A tryptophan on a loop marks the binding site of this target, a DUF7718 domain-containing protein. The rest of the site lies mostly on strands, where hydrophobic side chains mix with charged ones. The binder is an antibody Fv.

Target sequence: MRITKERIWVHKNEVLDSIEVLEGNKIQFFSYTYKVLSEGSWVPLVRFDNWEIGPHFDKYDENGSLLEQKPCPKKSLKQVAGLVKEFRKNLLTMDISAL

Starting design: VH: EVQLVESGGGLVQPGGSLRLSCAASGFTSNLYLTNWVRQAPGKGLEWVGEIIVLGDSSTTHYAESVKGRFTISRDDSKNSLYLQMNSLKTEDTAVYYCAREDFDPHDPFHEESQQFPWGQGTTVTVSS VL: DIVMTQTPLSLSVTPGQPASISCKSSQSLQQDDNIQALNWVLQKPGQSPQRLIYEASNRDSGVPDRFSGSGSGTDFTLKISRVEAEDVGVYYCMQTLDLLTFGQGTKLEIK

This is the structural model for those sequences.
């Protein structure tokens, strides 16, 4: 059993932070959060996780308030990293359910 | 301030049973890893087992030397973990520590969540 | 299991002099590109263990800056630039990549 953490740099002052809980090769819990550095603090913009309600995404405003939360198909860290690197902040205005 | 307090140690005969407690206070995370670690007199640190807690779910693992004899369980109402020790042997004589690492499930690099406290330990003596 | 090997097992140091402790693991402790799952723990006489260093080189809160950790992969070092009397105890390296394992310990004493 392992808990693993990773910080993927997407761009200057932009990261995708990952935490996973694994049993063998199976991921029991994941949380992948796209954050931007703003005024000395990392501010979450979009999160993909399976906490409590199963796989879903969250969108946040600049103050950290939840703008949107919807179920979505489970995505791997590689898939989320690809989306974040390609679209970056545009993810906030996109229909993530169509991706 | 986070704190861990072990209790329940004592003197027991070989083949006996004992339950240790690890009481936690000041922790706020729903995702944490607690290890039981023991230290025989004059010896180094030896891992005994772990529990990973994620909300209502948990998973345990044990050292081969204790597998099948020791069981880790939780009591959320008392914010406590237990180490049930059965079929005790003289080589189980040690000070038993719990040590806990908390994770923020949505901000794993948050500096204030990077603590790894140890308890004060509780002594188990297995002797005829 | 990941085997951790410490050297030396005992160290006697004149106050104010440096000390260095080596830890080698049987496999790489690199968790990702930036994280080494290697920690240093001190057990002072009569006390429970306390973590000093996490992720190979990060000092825990309240740990003096005379303590420094370095290394990556399978080779790690703890250095104390100027040993003081309160530094006596047993130092363990501890890996958190998989099921927790420890080095044998290095007993630090004052000459």
């Amino acid at each position: 059993m392992r808990i693993t953490k990773e910080r993927i740099w997407v761009h200057k002052n932009e990261v995708l932070d990952s935490i996973e809980v694994l049993e063998g090769n199976k991921i029991q819990f994941f949380s992948y959060t796209y954050k931007v550095l703003s005024e000395g603090s990392w501010v979450p913009l979009v999160r993909f996780d399976n906490w409590e309600i199963g796989p879903h995404f969250d969108k946040y405003d600049e103050n950290g308030s939840l703008l949107e939360q919807k179920p979505c198909p489970k995505k791997s860290l590689k898939q989320v990293a690809g989306l974040v690197k390609e679209f970056r902040k545009n993810l906030l205005t996109m229909d993530i359910s169509a991706l | 301030e986070v704190q861990l307090v072990e209790s329940g140690g004592g003197l027991v005969q070989p083949g006996g049973s004992l339950r240790l407690s690890c009481a936690a206070s000041g922790f706020t995370s729903n995702l944490y890893l607690t290890n039981w670690v023991r230290q025989a007199p004059g010896k180094g640190l030896e891992w005994v087992g772990e529990i990973i807690v994620l909300g209502d779910s948990s998973t345990t693992h044990y050292a081969e030397s204790v597998k099948g004899r020791f069981t880790i369980s939780r009591d959320d109402s008392k914010n406590s973990l237990y180490l049930q020790m059965n079929s005790l042997k003289t080589e189980d004589t040690a000070v038993y520590y719990c040590a806990r690492e908390d994770f923020d499930p949505h901000d794993p690099f948050h500096e204030e969540s990077q603590q790894f406290p140890w308890g004060q330990g509780t002594t188990v003596t297995v002797s005829s | 299991d990941i085997v951790m090997t410490q050297t030396p097992l005992s160290l006697s140091v004149t106050p104010g002099q440096p000390a260095s402790i080596s830890c080698k693991s049987s496999q790489s402790l690199q968790q990702d590109d930036n994280i080494q799952a290697l920690n240093w723990v001190l057990q002072k006489p009569g006390q429970s263990p306390q973590r000093l260093i996490y992720e190979a080189s990060n000092r825990d809160s309240g740990v003096p800056d005379r303590f420094s950790g370095s290394g990556s992969g399978t080779d790690f070092t703890l250095k104390i630039s100027r040993v003081e009397a309160e530094d006596v105890g047993v130092y363990y390296c501890m890996q958190t990549l998989d099921l927790l394992t420890f080095g044998q310990g290095t007993k630090l004493e004052i000459k």

All structures and binding outcomes here come from computation, not measurement. Each variant makes one substitution in the template, meaning the best design so far, and is ranked against it. Binder residues are labelled heavy or light, and numbering runs sequentially along each chain instead of following an antibody scheme.

At the start, CDR-H3 lies across the target's strands, while heavy L31 and L54 meet target F29. Light E55 forms a salt bridge with target K5.

## Light D33E

Problem: True or false: light D33E strengthens predicted binding to the target.

Solution: False; predicted binding is essentially unchanged. Neither aspartate nor the longer glutamate keeps a steady hold on the target from this CDR-L1 position. Elsewhere, heavy L31 gains contact with target I3 and light Q31 hydrogen-bonds to the target K5 backbone, while heavy H106 loses its bond to target S31. The starting design remains the template.

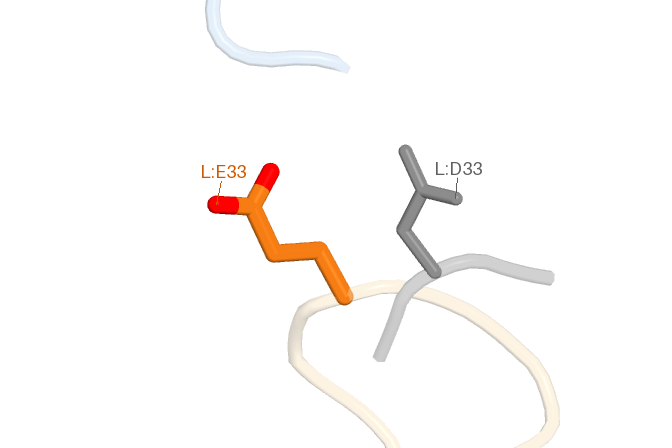
Light D33E has no target residue near enough to draw; close-ups show the old side chain in gray, the new one in orange and target residues in blue. In every panel, a dashed line is a polar contact in that particular model; the text goes by what most predictions agree on, which may be fewer bonds.

## Heavy H106N

Problem: What verdict describes the predicted binding consequence of heavy H106N?

Solution: None. In CDR-H3, histidine hydrogen-bonds to target S31, bonds to R47 through backbone, and rests against R47 and W51. The smaller asparagine keeps only R47, which it touches and hydrogen-bonds. That may be enough here, but the template stays as it is.

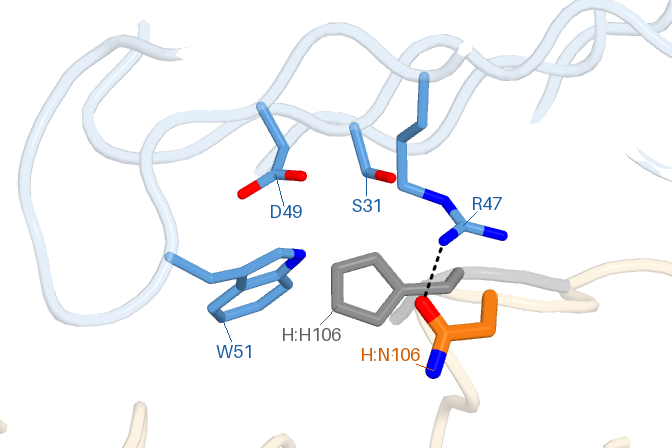
Heavy H106N is shown with target S31, R47, D49 and W51.

## Heavy F109D

Problem: Is heavy F109D predicted to be deleterious to binding?

Solution: Yes, deleterious. This CDR-H3 phenylalanine lies across target K5, E6, R7 and D17. The variant cannot be placed reliably, so its contacts are unknown. Plausibly, it suffers from losing a broad ring and bringing a negative charge near target E6 and D17. Phenylalanine stays.

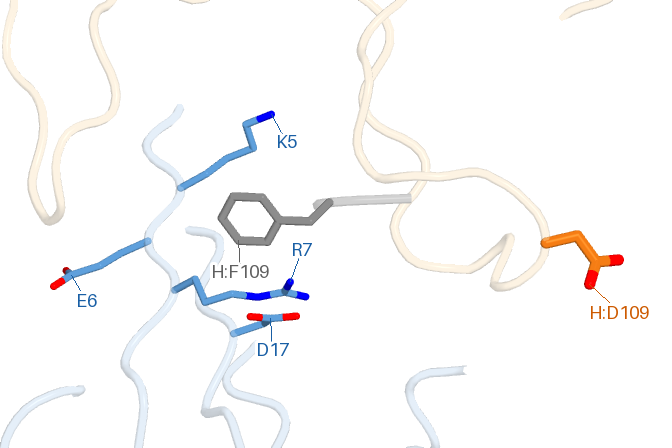
Heavy F109D is laid onto the template's pose, with target K5, E6, R7 and D17.

## Light D32S

Problem: True or false: light D32S strengthens modelled binding.

Solution: True, predicted binding improves. The CDR-L1 aspartate sits against target E6, bringing like charges together. Serine keeps that contact while being small, polar and neutral, so relief of repulsion is the likely explanation. This variant becomes the template.

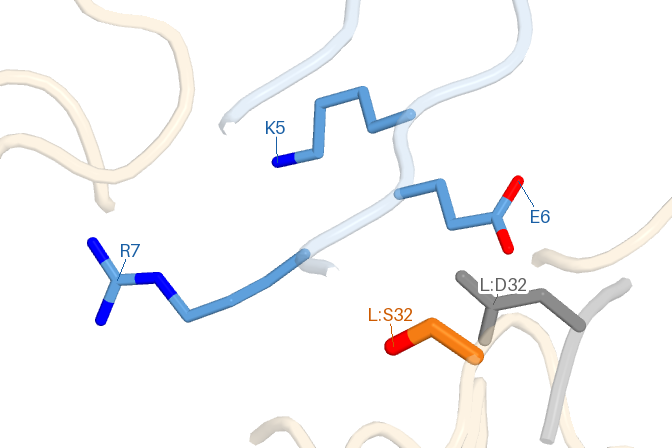
Light D32S is shown with target K5, E6 and R7.

## Light Q31T

Problem: What is the computed effect of light Q31T on binding?

Solution: Decline. Glutamine in CDR-L1 only grazes target T4 and K5, and threonine grazes K5 alone. Contact with target E6 also passes from light S32 to light D33, suggesting that the shorter, branched side chain shifts the loop. The template keeps glutamine.

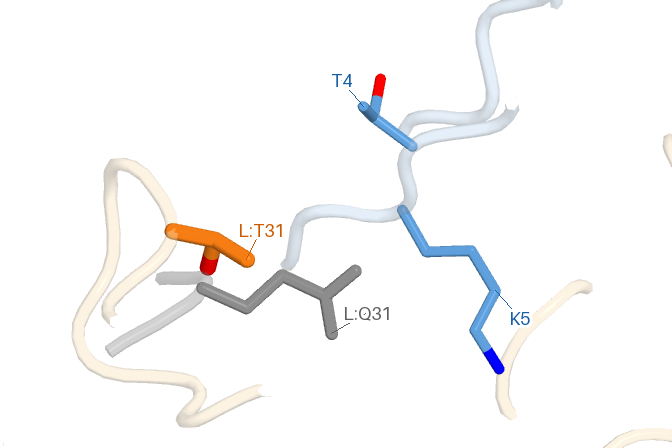
Light Q31T appears beside target T4 and K5.

## Heavy T34M

Problem: Is heavy T34M expected to harm binding?

Solution: Yes, predicted binding is far worse. This CDR-H1 threonine has no lasting contact with the target, and the variant's placement is uncertain, so contacts do not explain the loss. Perhaps the longer methionine disturbs the packing that supports the antibody's loops. The substitution is dropped.

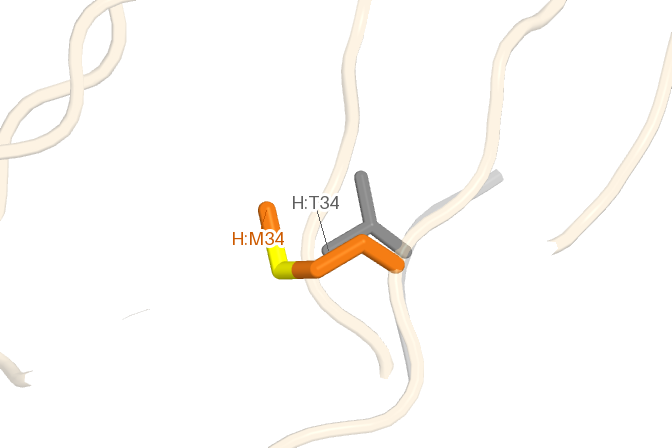
Heavy T34M is laid onto the template's pose, with no target residue close enough to draw.

## Heavy D107N

Problem: True or false: heavy D107N tightens predicted binding.

Solution: False; it stays about the same. The CDR-H3 aspartate forms a salt bridge with target K35 but also lies near the acidic target D17. Asparagine hydrogen-bonds to K35 and carries no charge, so the lost attraction and lost repulsion may cancel. Contacts elsewhere are both gained and lost, and the template is unchanged.

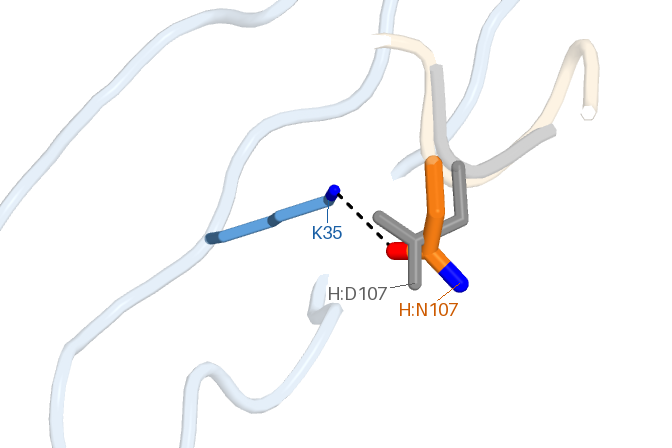
Heavy D107N is shown with target K35.

## Heavy L54W

Problem: Which word sums up the predicted binding consequence of heavy L54W?

Solution: Improvement, and a large one. Leucine in CDR-H2 touches target V21, F29 and W51. Tryptophan keeps these partners and reaches target Q28, its broad ring probably covering this hydrophobic, aromatic patch more fully.

Changes elsewhere may contribute. Target R2 gains a salt bridge with heavy E50 and a backbone hydrogen bond with light D98, and heavy P105 meets target W51, although heavy L31 leaves target V21. This variant becomes the template.

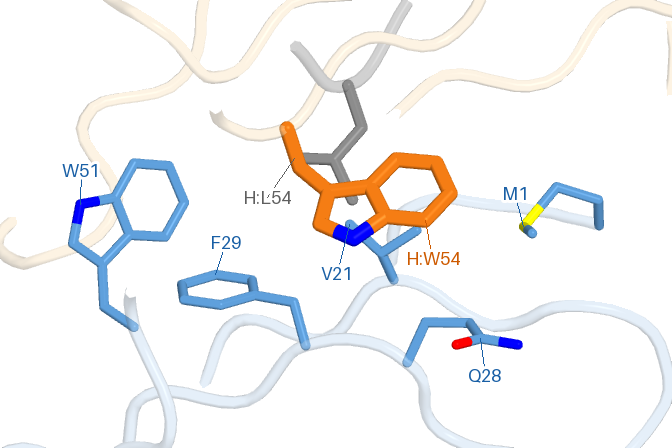
Heavy L54W is shown with target M1, V21, Q28, F29 and W51.

## Heavy G55D

Problem: Is heavy G55D deleterious to modelled binding?

Solution: No, it is neutral. Glycine in CDR-H2 just brushes target W51. Aspartate makes fuller contact with that ring but brings its charge close to target E52, which may offset any benefit. Glycine stays.

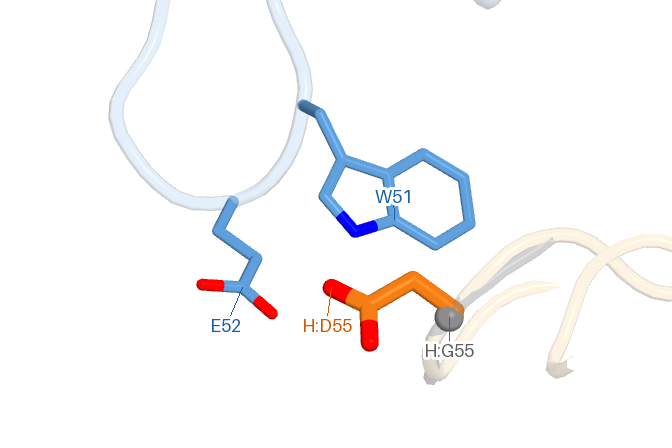
Heavy G55D appears beside target W51 and E52.

## Heavy E101Q

Problem: True or false: heavy E101Q strengthens computed binding.

Solution: False; the prediction hardly moves. Neither the charged nor the neutral side chain steadily engages the target from this CDR-H3 position. Heavy P105 loses target W51 and light D98 loses its bond to target R2, at no evident cost. The template keeps glutamate.

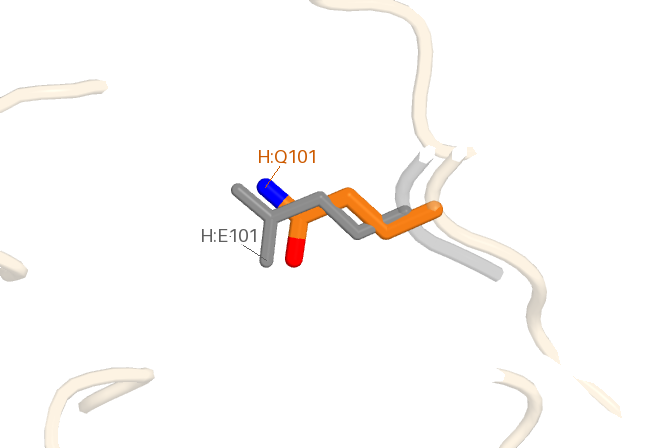
Heavy E101Q is shown with no target residue near enough to draw.

## Light T96Y

Problem: What effect is light T96Y predicted to have on binding?

Solution: None. Despite its size, tyrosine finds no stable target contact from CDR-L3, just as threonine finds none. Target R2 loses its links to heavy E50 and light D98, and heavy L33 leaves target I3. Those R2 links therefore seem dispensable. The substitution is not carried forward.

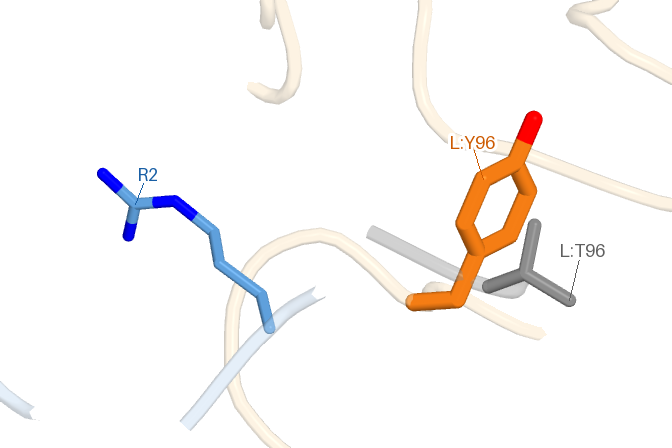
Light T96Y is shown with target R2.

## Heavy F103Y

Problem: Is heavy F103Y expected to be deleterious to binding?

Solution: No, it is predicted to be neutral. Both rings lie against target I3, K5 and I19 from CDR-H3. The added hydroxyl appears to be tolerated without finding a hydrogen-bond partner on the target, and light D98 loses its bond to target R2. Phenylalanine stays.

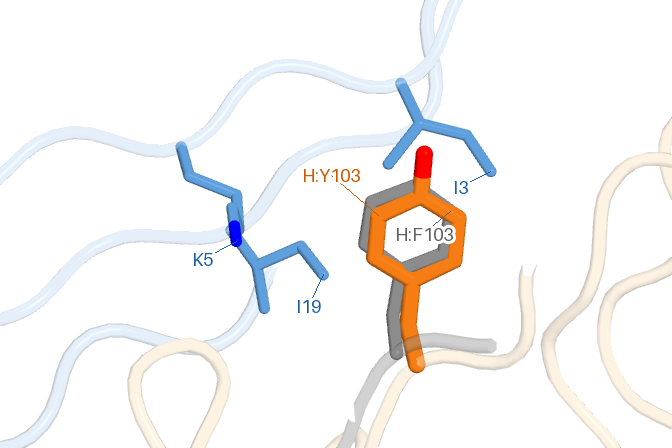
Heavy F103Y appears with target I3, K5 and I19.

## Heavy F109I

Problem: True or false: heavy F109I strengthens predicted binding.

Solution: False; predicted binding gets weaker. Isoleucine touches target K5, E6, R7 and D17, as phenylalanine does. However, heavy H106 and P108 lose their backbone hydrogen bonds to target R47 and K5, respectively, and heavy P105 leaves target W51. A branched side chain may seat CDR-H3 less well than a flat ring. The template is unchanged.

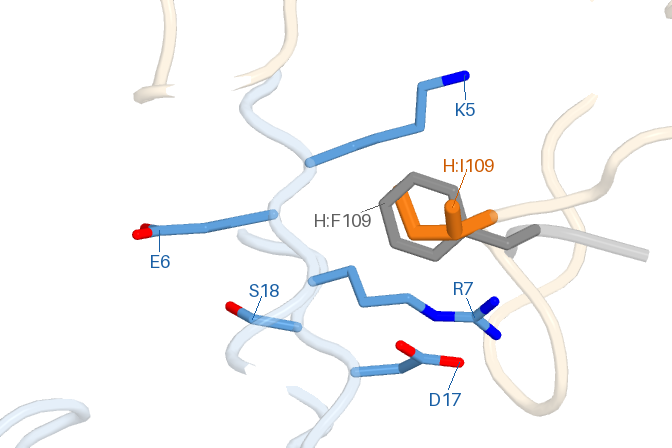
Heavy F109I is shown with target K5, E6, R7, D17 and S18.

## Heavy L31Y

Problem: What verdict describes the modelled binding consequence of heavy L31Y?

Solution: Decline, and a steep one. In the template, this CDR-H1 leucine nestles against target I19 and F29. Tyrosine leaves both for target W51, probably because its ring cannot fit the same space. Heavy N30 loses target W51, heavy W54 loses target Q28, and the salt bridge from heavy E50 to target R2 breaks. New hydrogen bonds elsewhere do not compensate, and leucine stays.

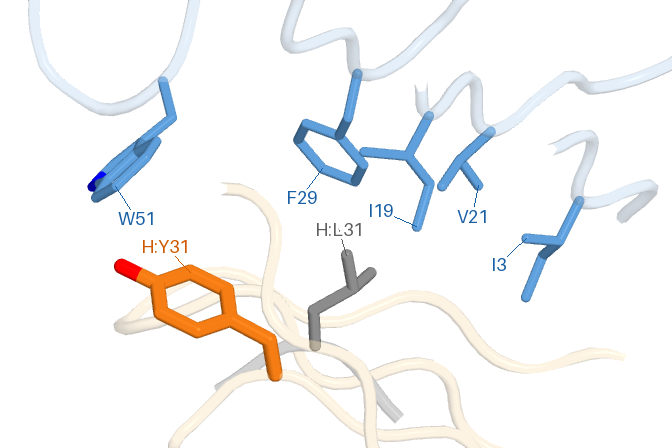
Heavy L31Y is shown with target I3, I19, V21, F29 and W51.

## Heavy P108W

Problem: Is heavy P108W deleterious to computed binding?

Solution: Yes, deleterious. The CDR-H3 proline fits against target K5 and I19 and makes a backbone hydrogen bond to K5. Tryptophan merely skims target D17 and S18, and heavy H106 loses its bond to target S31. The compact, rigid proline likely holds the loop in a shape that suits the strands, and it is retained.

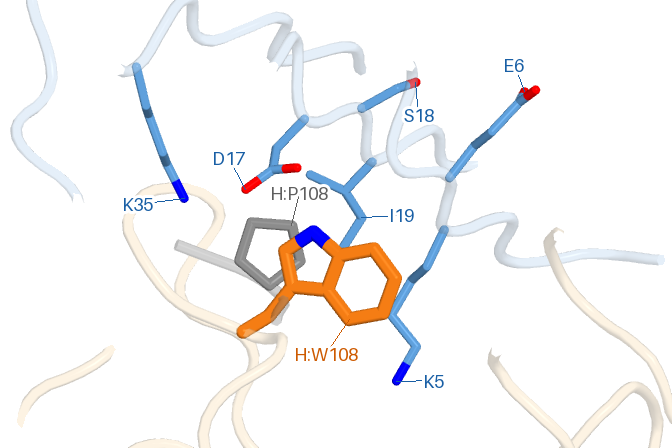
Heavy P108W appears with target K5, E6, D17, S18, I19 and K35.

## Heavy L33V

Problem: True or false: heavy L33V strengthens modelled binding.

Solution: True, predicted binding improves. Leucine and valine both touch target I3 from CDR-H1, and heavy P105 loses target W51, so the contacts do not explain the gain. The smaller side chain may simply fit with less strain. This variant becomes the template.

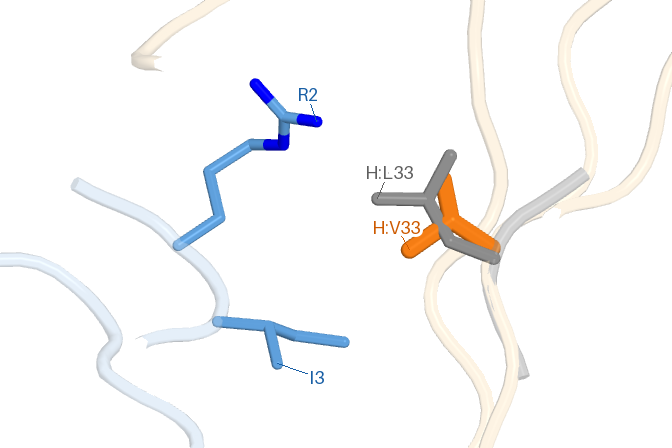
Heavy L33V is shown with target R2 and I3.

## Heavy F109Y

Problem: What is the predicted binding consequence of heavy F109Y?

Solution: None. Tyrosine preserves the ring's contacts with target K5, E6, R7 and D17 and adds hydrogen bonds to the backbone of E6 and R7. Losses may balance this: heavy F103 leaves target K5, and light Q31 loses its contact with target T4 and its bond to the K5 backbone. The template keeps phenylalanine.

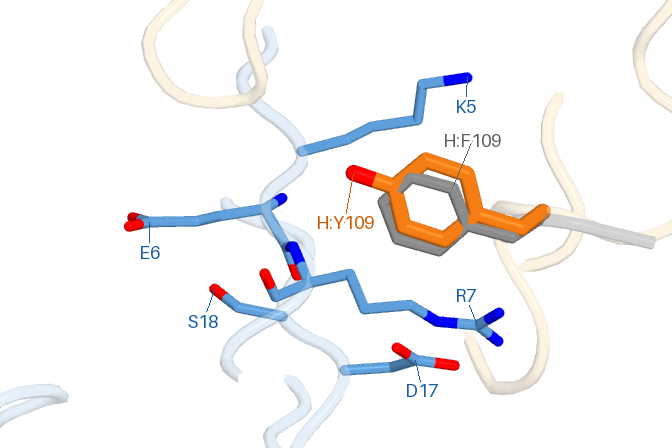
Heavy F109Y is shown with target K5, E6, R7, D17 and S18.

## The final design

The top-ranked design carries light D32S, heavy L54W and heavy L33V. Its predicted binding is far better than that of the start, and its interface is modelled with confidence.

Final design: VH: EVQLVESGGGLVQPGGSLRLSCAASGFTSNLYVTNWVRQAPGKGLEWVGEIIVWGDSSTTHYAESVKGRFTISRDDSKNSLYLQMNSLKTEDTAVYYCAREDFDPHDPFHEESQQFPWGQGTTVTVSS VL: DIVMTQTPLSLSVTPGQPASISCKSSQSLQQSDNIQALNWVLQKPGQSPQRLIYEASNRDSGVPDRFSGSGSGTDFTLKISRVEAEDVGVYYCMQTLDLLTFGQGTKLEIK

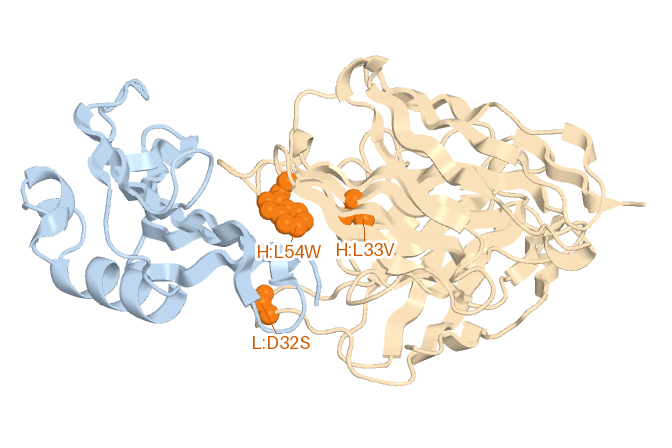
The whole final complex shows the target in pale blue, the binder in pale orange and the side chains that differ from the start as orange spheres.

## What this target wants

The predictions favor hydrophobic side chains sized to their positions. Heavy 54 suits a large tryptophan over target V21, Q28, F29 and W51. Heavy 31 prefers leucine to tyrosine against target I19 and F29, and heavy 33 prefers valine to leucine against target I3.

In CDR-H3, they favor proline at heavy 108 and an aromatic ring at heavy 109, where phenylalanine and tyrosine both outrank isoleucine and aspartate. Either ring also serves at heavy 103. The polar contacts from heavy 106 and 107 to target R47 and K35 are more forgiving, and each position accepts asparagine.

In the light chain, they favor neutral serine at 32, beside target E6, and glutamine over threonine at 31. The choices to avoid are an acid at light 32, loss of the ring at heavy 109, bulky aromatics at heavy 31 and 108, and methionine at heavy 34, where threonine is favored even without a steady target contact.